The target is the proteolytic domain of Lon protease from Chlamydia trachomatis serovar D.

Target sequence: KTPVGVATGLAWTSLGGATLYIESVQVPSSSGKADMHLTGQAGDVMKESSQIAWTYLHSALERYAPGQPFFEKSQVHIHIPEGATPKDGPSAGITMVTSLLSLLLDVPVLNNLGMTGELTLTGRVLGIGGIREKLIAARRSKLNILIFPEDNRRDYDELPAYLKKGLKVHFVTHYDDVFKIAFPG

Starting nanobody, numbered sequentially along the chain: EVQLVESGGGVVQPGGSLRLSCAASGFTFSDSYMYWYRQAAGIERELIASIDPFGSPDYADSVKGRFTISRDNSENTMYLQMNSLRAEDTGLYYCVKVDPTRSIGKRPPKVWGQGTLVTVSS

Predicted starting complex, target first:
């Protein structure tokens, strides 16, 4: 069962496909400002992607969490737990928003859900690389509900049928779609 | 059992320096979020500095630039170096272990030390 503040991403690394558990927690902010900190040996592109996720969620706050303060006086810590694999790239963007939103709403993400997609400041979900490797990793981790960017539908459709069997796949163009899938209540 | 023991408090002249220590036991210190709070007479406890498990510090505006928080995970000890001390820095200084929360609007649980007194006077 997925804890509040946790979202599962799909990565493609030099060692192949992998799942990433993105965990968010909060503690008091000594500066009194809402702030965010990313750890877990993330590369520079992933660090920038986390800032985009933070900024997007703040700008779209009323859309997803009407009336909620945006982590006021909290330091939010996003951690990507250990793995043998260095972590970089933009494709965890929607996963980071989802982790942060789960924390903000105090609602766990849908169980057995994996996702990948690059997030823009306007909430668009852009295509990713490595869909075959990510799909294999998702199957290995027994994730049976998946979110992929619409731009990757053709890549997915070209994969062998045996890799696609038993999966419920959602193709999205905007984070609004991710939100509805990840938090179905 | 979690124990936090502050030391290093004392009387110091304005402009002086003092270094506080907090010895910790009963938990995995290297994974902890550690905080300094202070309390002047008749005033609510004030959060002044924090340091996360990865050594990243944060400071209240009132002490930024004058105080430096640090940790030594091999000694299970947190420090607060206080420079350019002022009369308004006088108070009881508490070492605090904060447990992070995944619940919105909830206060993170805290365990407090006994405090060490800092007096800044001529």
């Amino acid at each position: 069962k997925t804890p509040v503040g946790v979202a599962t991403g799909l990565a493609w690394t030099s060692l192949g496909g992998a799942t990433l558990y993105i965990e968010s927690v909060q503690v008091p902010s000594s500066s009194g400002k809402a702030d965010m900190h990313l750890t877990g040996q993330a590369g520079d592109v992933m660090k920038e992607s986390s800032q985009i996720a933070w900024t997007y969620l703040h700008s779209a706050l009323e859309r997803y969490a009407p009336g909620q303060p945006f982590f006021e006086k909290s330091q939010v810590h996003i951690h990507i737990p250990e793995g043998a694999t260095p972590k970089d790239g933009p494709s965890a963007g929607i996963t980071m928003v989802t982790s942060l939103l789960s924390l903000l709403l105090d609602v766990p993400v849908l169980n057995n859900l994996g996702m990948t997609g690059e997030l823009t400041l306007t909430g668009r979900v852009l295509g990713i690389g490595g869909i075959r490797e990510k799909l294999i990793a998702a199957r290995r981790s027994k994730l049976n509900i998946l979110i992929f960017p619409e731009d990757n539908r053709r890549d997915y459709d070209e994969l062998p049928a045996y890799l696609k069997k038993g999966l419920k796949v959602h193709f999205v163009t905007h984070y609004d779609d991710v939100f509805k899938i990840a938090f179905p209540g | 059992e979690v124990q936090l023991v502050e030391s290093g408090g004392g009387v110091v002249q304005p402009g002086g320096s003092l270094r506080l220590s907090c010895a910790a036991s009963g938990f995995t210190f290297s994974d902890s979020y550690m905080y300094w709070y202070r309390q002047a007479a008749g005033i609510e406890r004030e959060l002044i500095a924090s340091i996360d498990p990865f050594g990243s510090p944060d400071y209240a505006d009132s002490v930024k630039g004058r105080f430096t928080i640090s940790r030594d995970n091999s000694e299970n000890t947190m420090y607060l170096q206080m420079n350019s001390l002022r009369a308004e820095d006088t108070g009881l200084y508490y070492c605090v272990k904060v447990d992070p929360t995944r619940s919105i609007g909830k206060r993170p649980p805290k365990v407090w030390g006994q405090g060490t007194l800092v007096t800044v006077s001529s």

Every structure and binding effect described here is predicted by computation, not measured.

What happens if the binder's Pro100, a CDR3 residue resting against Val25 in a target strand, is mutated to Ile? The mutant is expected to be a weaker binder, so the starting design remains the parent, the best design so far and the base for further mutations. No reliable binding pose emerges. Ile is also hydrophobic, which suggests that proline's compact ring or its restraint on the backbone matters.

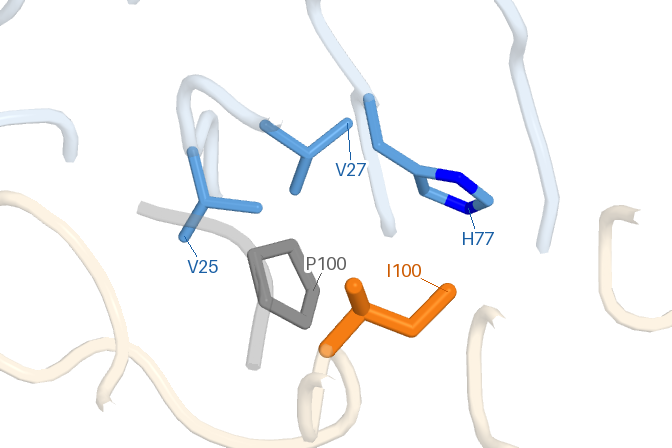
Pro100 to Ile near target Val25, Val27 and His77, with the parent overlaid on the mutant's pose; the old side chain is gray, the new one orange and target residues blue. Only one of the repeated predictions is pictured each time, with dashes for its possible hydrogen bonds; only those that persist from model to model count as bonds in the text.

How does the binder fare with Tyr35 to Trp, Phe54 to Ser and Pro100 to Val together? Tyr35 in CDR1 touches target Pro28 and hydrogen bonds to its backbone, Phe54 in CDR2 meets target Thr39 and His77, and Pro100 meets target Val25. Predicted affinity decreases sharply, and the parent stays. The mutant cannot be placed with confidence, and any of the three mutations could be responsible.

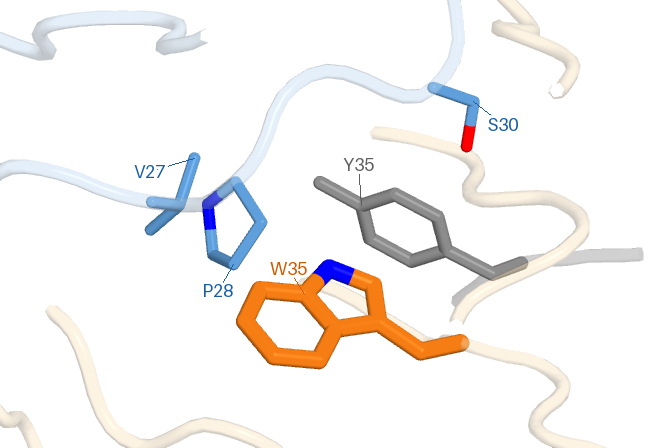
Tyr35 to Trp, with target Val27, Pro28 and Ser30.

What about Tyr33 to Phe with Ile104 to Thr? Tyr33 in CDR1 lies against target Val27 and hydrogen bonds to His77, while Ile104 in CDR3 touches target Leu104 and Asp106. The pair is predicted to improve binding greatly, and this mutant becomes the parent. Phe33 contacts both Val27 and His77 without the hydrogen bond, Thr104 sits against target Phe71 and Leu104, and binder Asp52 replaces Phe54 against His77. A smaller, partly polar residue may suit the end of the target helix around Leu104, though the two mutations' shares cannot be separated.

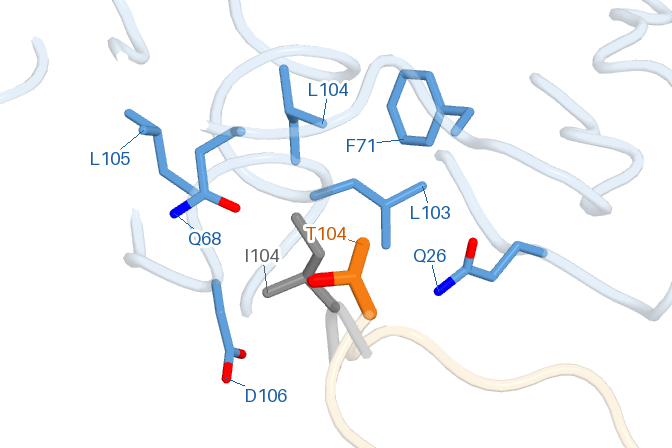
Ile104 to Thr, with target residues including Phe71, Leu104 and Asp106.

Can another ring serve at binder position 35? Tyr35 to His replaces the residue that leans on target Pro28 and bonds to its backbone. The mutation is expected to hurt badly and is dropped. No dependable pose is found; the shorter histidine probably cannot supply both the ring contact and the hydrogen bond.

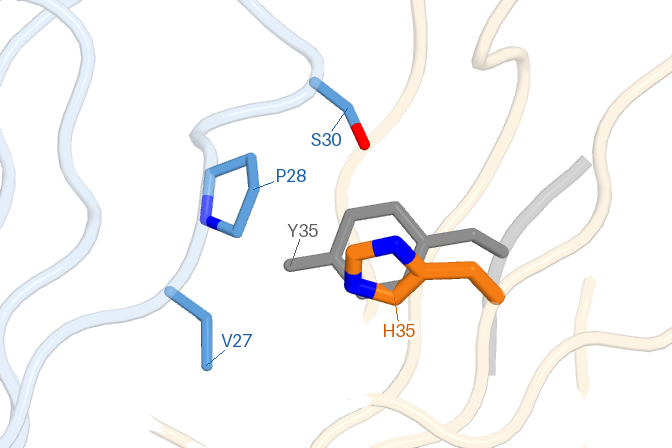
Tyr35 to His, with target Val27, Pro28 and Ser30.

What does Pro100 to Asn do, now that this proline touches both Val25 and Val27 of the target? It is predicted to impair binding severely, and the parent is kept. The mutant's placement is uncertain, but a polar amide is plausibly a poor partner for two valines, and the loop also loses proline's rigidity.

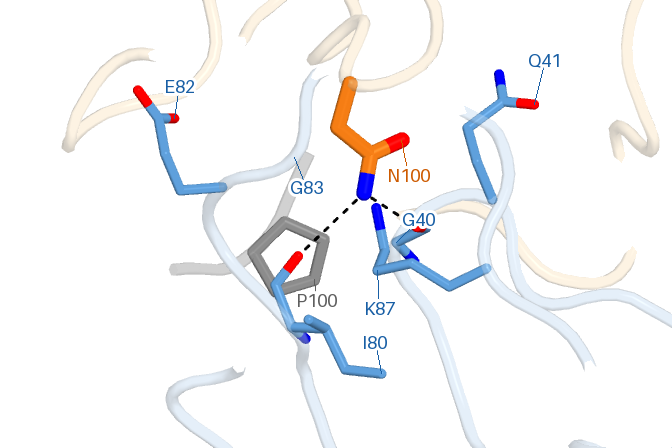
Pro100 to Asn, with the parent overlaid on the mutant's pose and target residues including Gln41, Ile80 and Glu82.

What follows from Thr101 to Lys and Arg102 to Asn in CDR3? Thr101 touches target Gln26 and pairs with it backbone to backbone, while Arg102 contacts target Val4 and Val25 and forms a salt bridge with Glu23. Predicted affinity is about unchanged, so the parent stays. Lys101 keeps the Gln26 contacts, reaches target Leu103 and Asp106, and bonds to the Leu103 backbone. Asn102 trades the salt bridge for hydrogen bonds to the backbone of target Val4 and Ser24. The gains may simply offset the losses.

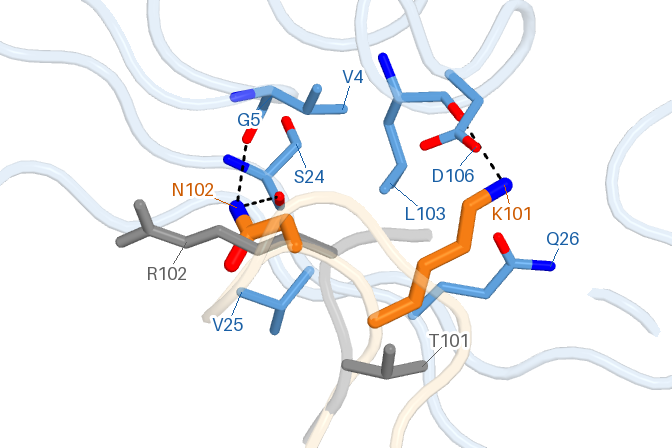
Thr101 to Lys and Arg102 to Asn, with target residues including Val4, Ser24, Gln26 and Leu103.

How do Thr104 to Ile and Pro108 to Val play out? In CDR3, Thr104 contacts target Phe71 and Leu104, and Pro108 contacts target Pro28. The mutant is expected to be a weaker binder and is set aside. Both new residues keep those partners and Ile104 adds target Gln26, but binder Val98 loses its touch on Pro28. The cost could come from removing threonine's hydroxyl or from loosening the loop at position 108.

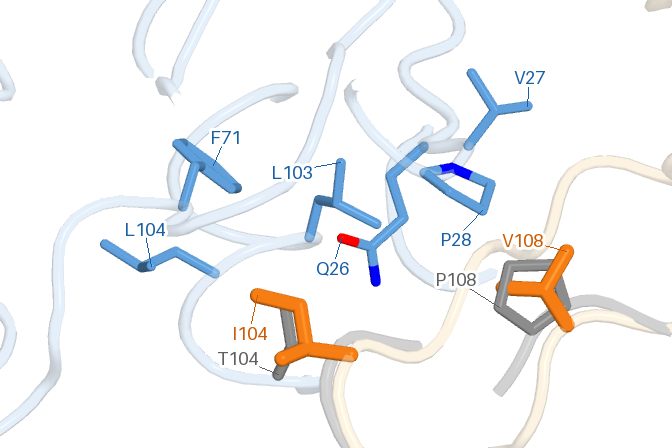
Thr104 to Ile and Pro108 to Val, with target residues including Gln26, Pro28, Phe71 and Leu104.

What if Ser103 to Lys puts a positive charge beside target Asp106? This CDR3 serine hydrogen bonds to Asp106 and, through its backbone, to target Gln26. The mutation is predicted to diminish binding greatly and is not kept. Lys103 retains the backbone bond but only lies against Asp106, with no salt bridge, and binder Thr101 loses some contact with Gln26. A short, well-placed hydrogen bond seems to be worth more here than a nearby opposite charge.

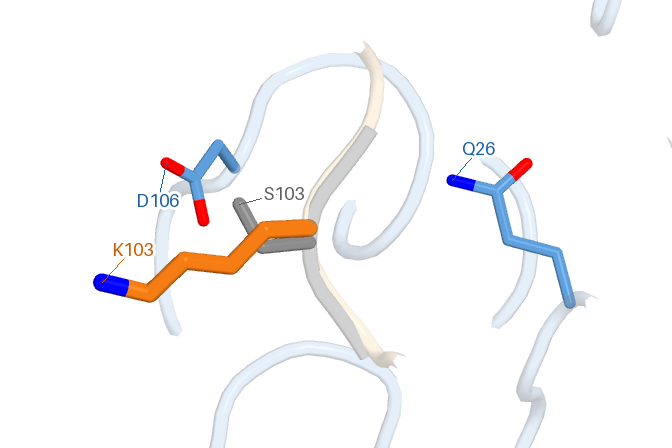
Ser103 to Lys, with target Gln26 and Asp106.

And what if the charge goes two residues along, with Gly105 to Arg? This CDR3 glycine has no lasting contact with the target. Predicted affinity increases, and the mutant becomes the parent. Arg105 only grazes target Gln68, Leu105 and Asp106, so direct contacts explain little. Attraction to Asp106 or a less flexible loop might contribute.

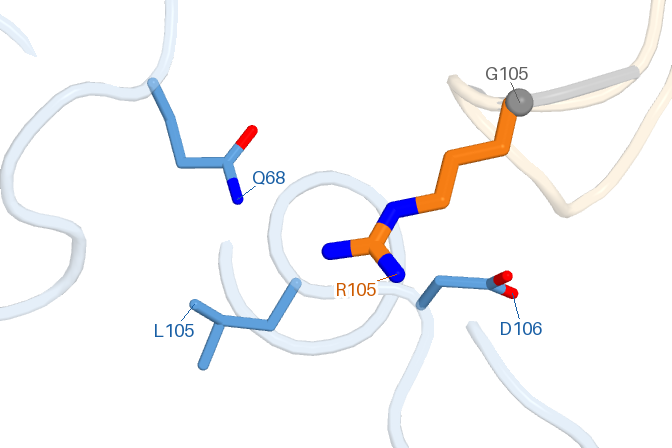
Gly105 to Arg, with target Gln68, Leu105 and Asp106.

What comes of Arg102 to Glu together with Pro108 to Trp? Arg102 bridges to target Glu23 and touches Val4 and Val25, while Pro108 rests on target Pro28. This mutant is expected to be a much weaker binder, and the parent stands. With no trustworthy pose, the cause is conjecture: Glu102 may repel Glu23, and tryptophan may be too bulky beside Pro28.

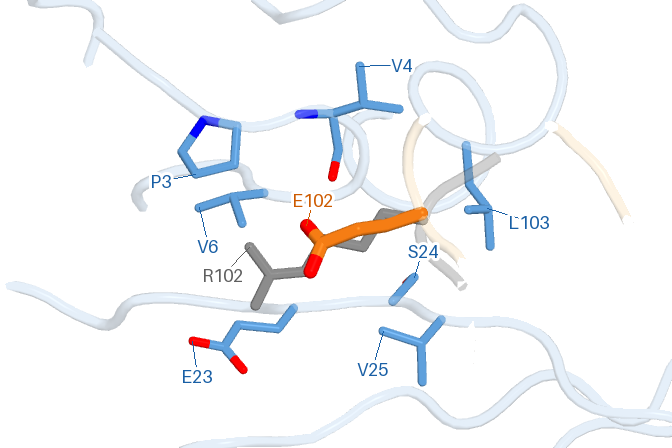
Arg102 to Glu, with target residues including Val4, Glu23 and Val25.

How does the binder respond to Ser50 to Leu, Pro100 to His and Thr104 to Ser? Ser50 in CDR2 hydrogen bonds to target Ser30, Pro100 covers target Val25 and Val27, and Thr104 touches target Phe71 and Leu104, now also bonding to the latter's backbone. The combination is predicted to impair binding heavily and is discarded. No convincing complex forms. Leucine cannot make serine's side-chain hydrogen bond and the proline is gone again, but no single mutation can be blamed.

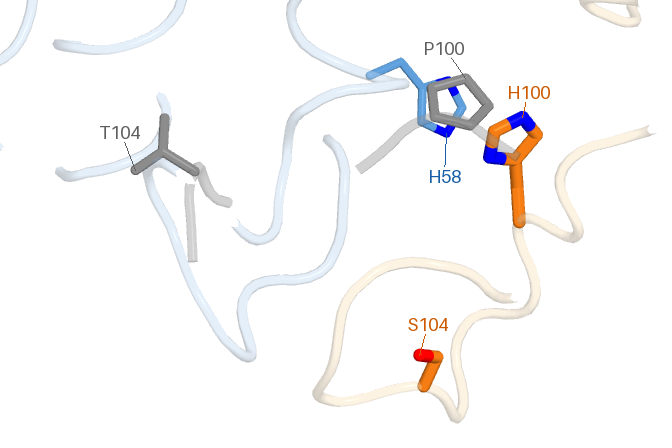
Pro100 to His and Thr104 to Ser, with the parent overlaid on the mutant's pose and target His58.

What is the effect of Tyr59 to His, Pro100 to Gln and Thr101 to Ser? Tyr59 in CDR2 brushes target Ser30 and Ser31, Pro100 sits on the two target valines, and Thr101 pairs with the backbone of target Gln26. Predicted affinity decreases steeply, leaving the parent in place. The pose is unresolved. Losing Pro100 is a likely contributor, given the single mutants there, though the other mutations may add to the cost.

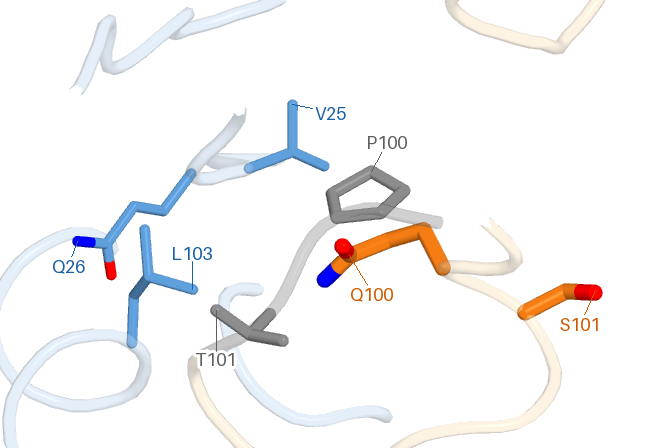
Pro100 to Gln and Thr101 to Ser, with the parent overlaid on the mutant's pose and target Val25, Gln26 and Leu103.

What about Asp99 to Glu, Thr101 to Val and Arg107 to Glu, all in CDR3? Only Thr101 has a steady contact, its backbone bond to target Gln26. The trio is predicted to boost binding, and this mutant becomes the parent. Val101 keeps that bond, and neither glutamate settles on the target. Elsewhere, binder Arg105 now lies against target Asp106, and framework Leu47 reaches target Pro28. The mutated residues' own contacts do not explain the gain, which may reflect a shift in loop shape or overall charge.

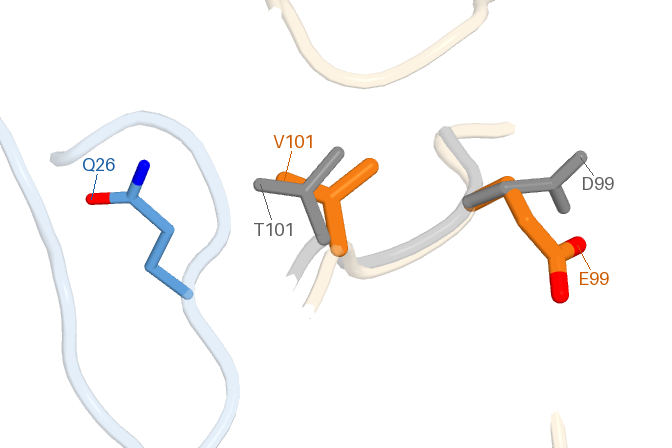
Thr101 to Val and Asp99 to Glu, with target Gln26.

How does a ring fare at binder position 104, with Thr104 to His? The threonine now nestles against target Phe71, Leu103 and Leu104 and hydrogen bonds to the backbone of both leucines. The mutation is expected to hurt, so threonine stays. His104 still touches Phe71 and Leu104 but bonds to the backbone of target Pro69 instead. Farther off, binder Ala60 loses its bond to target Ser30, and binder Asp58 comes close to the like-charged target Asp35. The larger side chain probably gives up the fit at the helix end and nudges the whole binder.

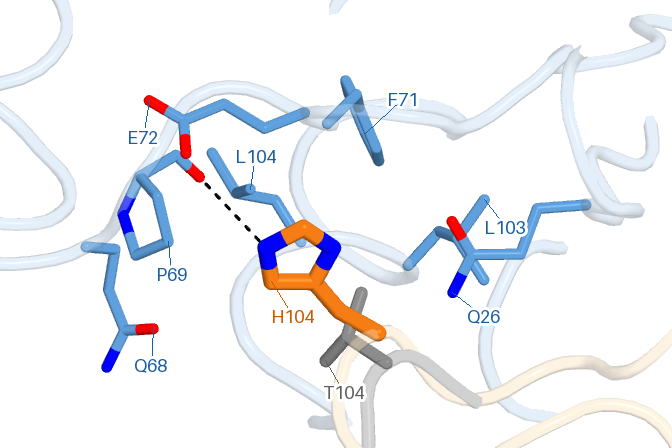
Thr104 to His, with target residues including Pro69, Phe71, Leu103 and Leu104.

What happens with Thr104 to Val, which keeps the shape of that helix contact, alongside Ser56 to Gly, at a CDR2 residue that skims target His37? Predicted affinity decreases, and the parent is retained. Val104 touches target Phe71 and Leu104 but makes no hydrogen bonds to the leucines, Gly56 has no steady partner, and binder Arg105 slips off target Asp106. This points to a role for threonine's hydroxyl, although the glycine may share the blame.

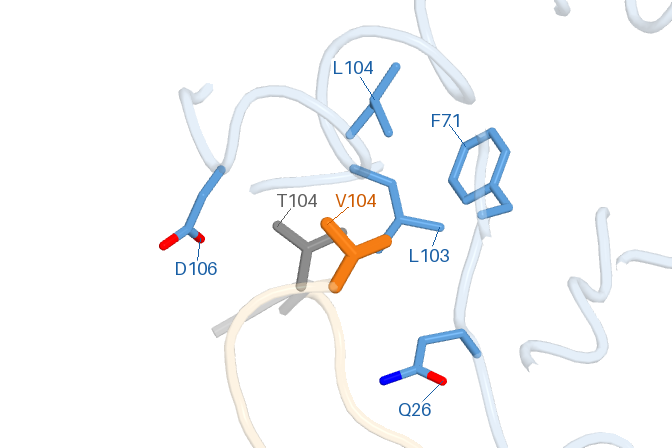
Thr104 to Val, with target residues including Phe71, Leu103 and Leu104.

Where do Phe33 to Tyr, Ser56 to Gly and Val101 to Ile lead? Phe33 contacts target Val27 and His77, Ser56 lightly touches target His37, and Val101 pairs with the backbone of target Gln26. The set is predicted to diminish binding and is not carried forward. Tyr33 hydrogen bonds to His77, Gly56 makes no steady contact, and Ile101 keeps the backbone bond. Binder Phe54 replaces Asp52 against His77, while binder Leu47 and Val98 lose contact with target Pro28 and Val27, respectively. The added hydroxyl may restore the starting arrangement around His77.

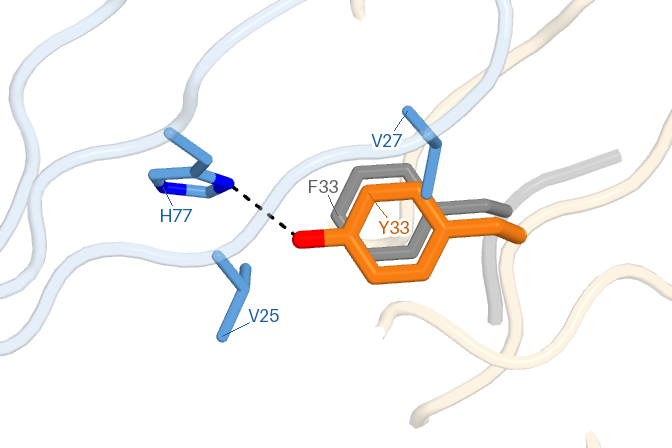
Phe33 to Tyr, with target Val25, Val27 and His77.

What if Phe33 to Tyr and Ser56 to Gly come with Asp52 to Thr instead? Asp52 in CDR2 lies against target His77, as Phe33 does, and Ser56 is at the edge of target His37. The mutant is expected to be a weaker binder, and the parent holds. Tyr33 again bonds to His77 as binder Phe54 moves in, Thr52 only grazes target Gln75, and Gly56 has no regular partner. Phenylalanine seems preferable at position 33, but both returns to tyrosine include Ser56 to Gly, so that remains an inference.

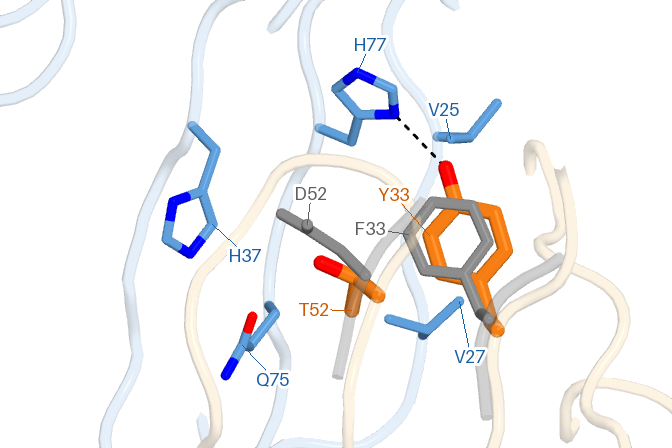
Phe33 to Tyr and Asp52 to Thr, with target residues including Val27, Gln75 and His77.

The best design overall carries Tyr33 to Phe, Asp99 to Glu, Thr101 to Val, Ile104 to Thr, Gly105 to Arg and Arg107 to Glu. It is expected to be a much stronger binder than the start, and its interface is modelled with confidence.

Final sequence: EVQLVESGGGVVQPGGSLRLSCAASGFTFSDSFMYWYRQAAGIERELIASIDPFGSPDYADSVKGRFTISRDNSENTMYLQMNSLRAEDTGLYYCVKVEPVRSTRKEPPKVWGQGTLVTVSS

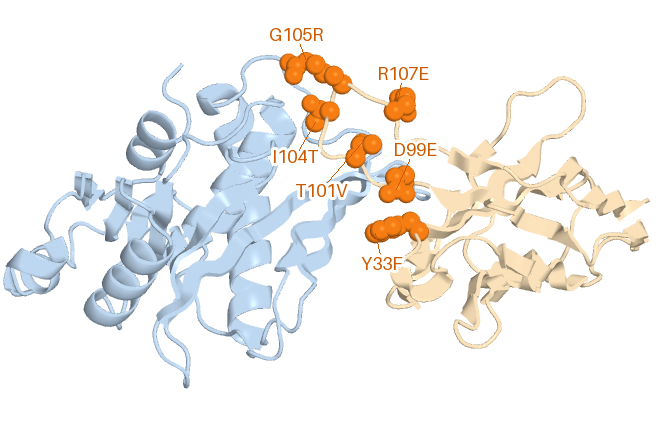
The whole final complex, with the target pale blue, the binder pale orange and side chains that differ from the start as orange spheres.

The predictions favor a binder that follows the target strand from Glu23 to Pro28 and holds the loop after it. In CDR3, that means proline at 100 over target Val25 and Val27, backbone hydrogen bonds from 101 and 103 to target Gln26, and the nonpolar Val98 and Pro108 against target Pro28. The side chain at 101 appears fairly adaptable. In CDR1, they favor tyrosine at 35 on Pro28 and probably phenylalanine at 33 against Val27 and His77. Binder Ser50, Asp58, Tyr59 and Ala60 supply hydrogen bonds to the target loop at Ser30 and Ser31.

Near the end of the target helix, the favored binder residues are a small polar serine at 103, a threonine at 104 that combines nonpolar contact with bonds to the backbone of target Leu103 and Leu104, and an arginine at 105, which forms a salt bridge with target Asp106 in the final model. Binder Arg102 pairs with target Glu23, although Asn102 accompanied by Lys101 does about as well. The predictions argue against replacing binder Pro100 or Tyr35 and against lysine at 103 or histidine at 104. Less certainly, since these mutations come only in combinations, they also disfavor an acid at 102, a purely hydrophobic residue at 104, glycine at 56 and the loss of Pro108.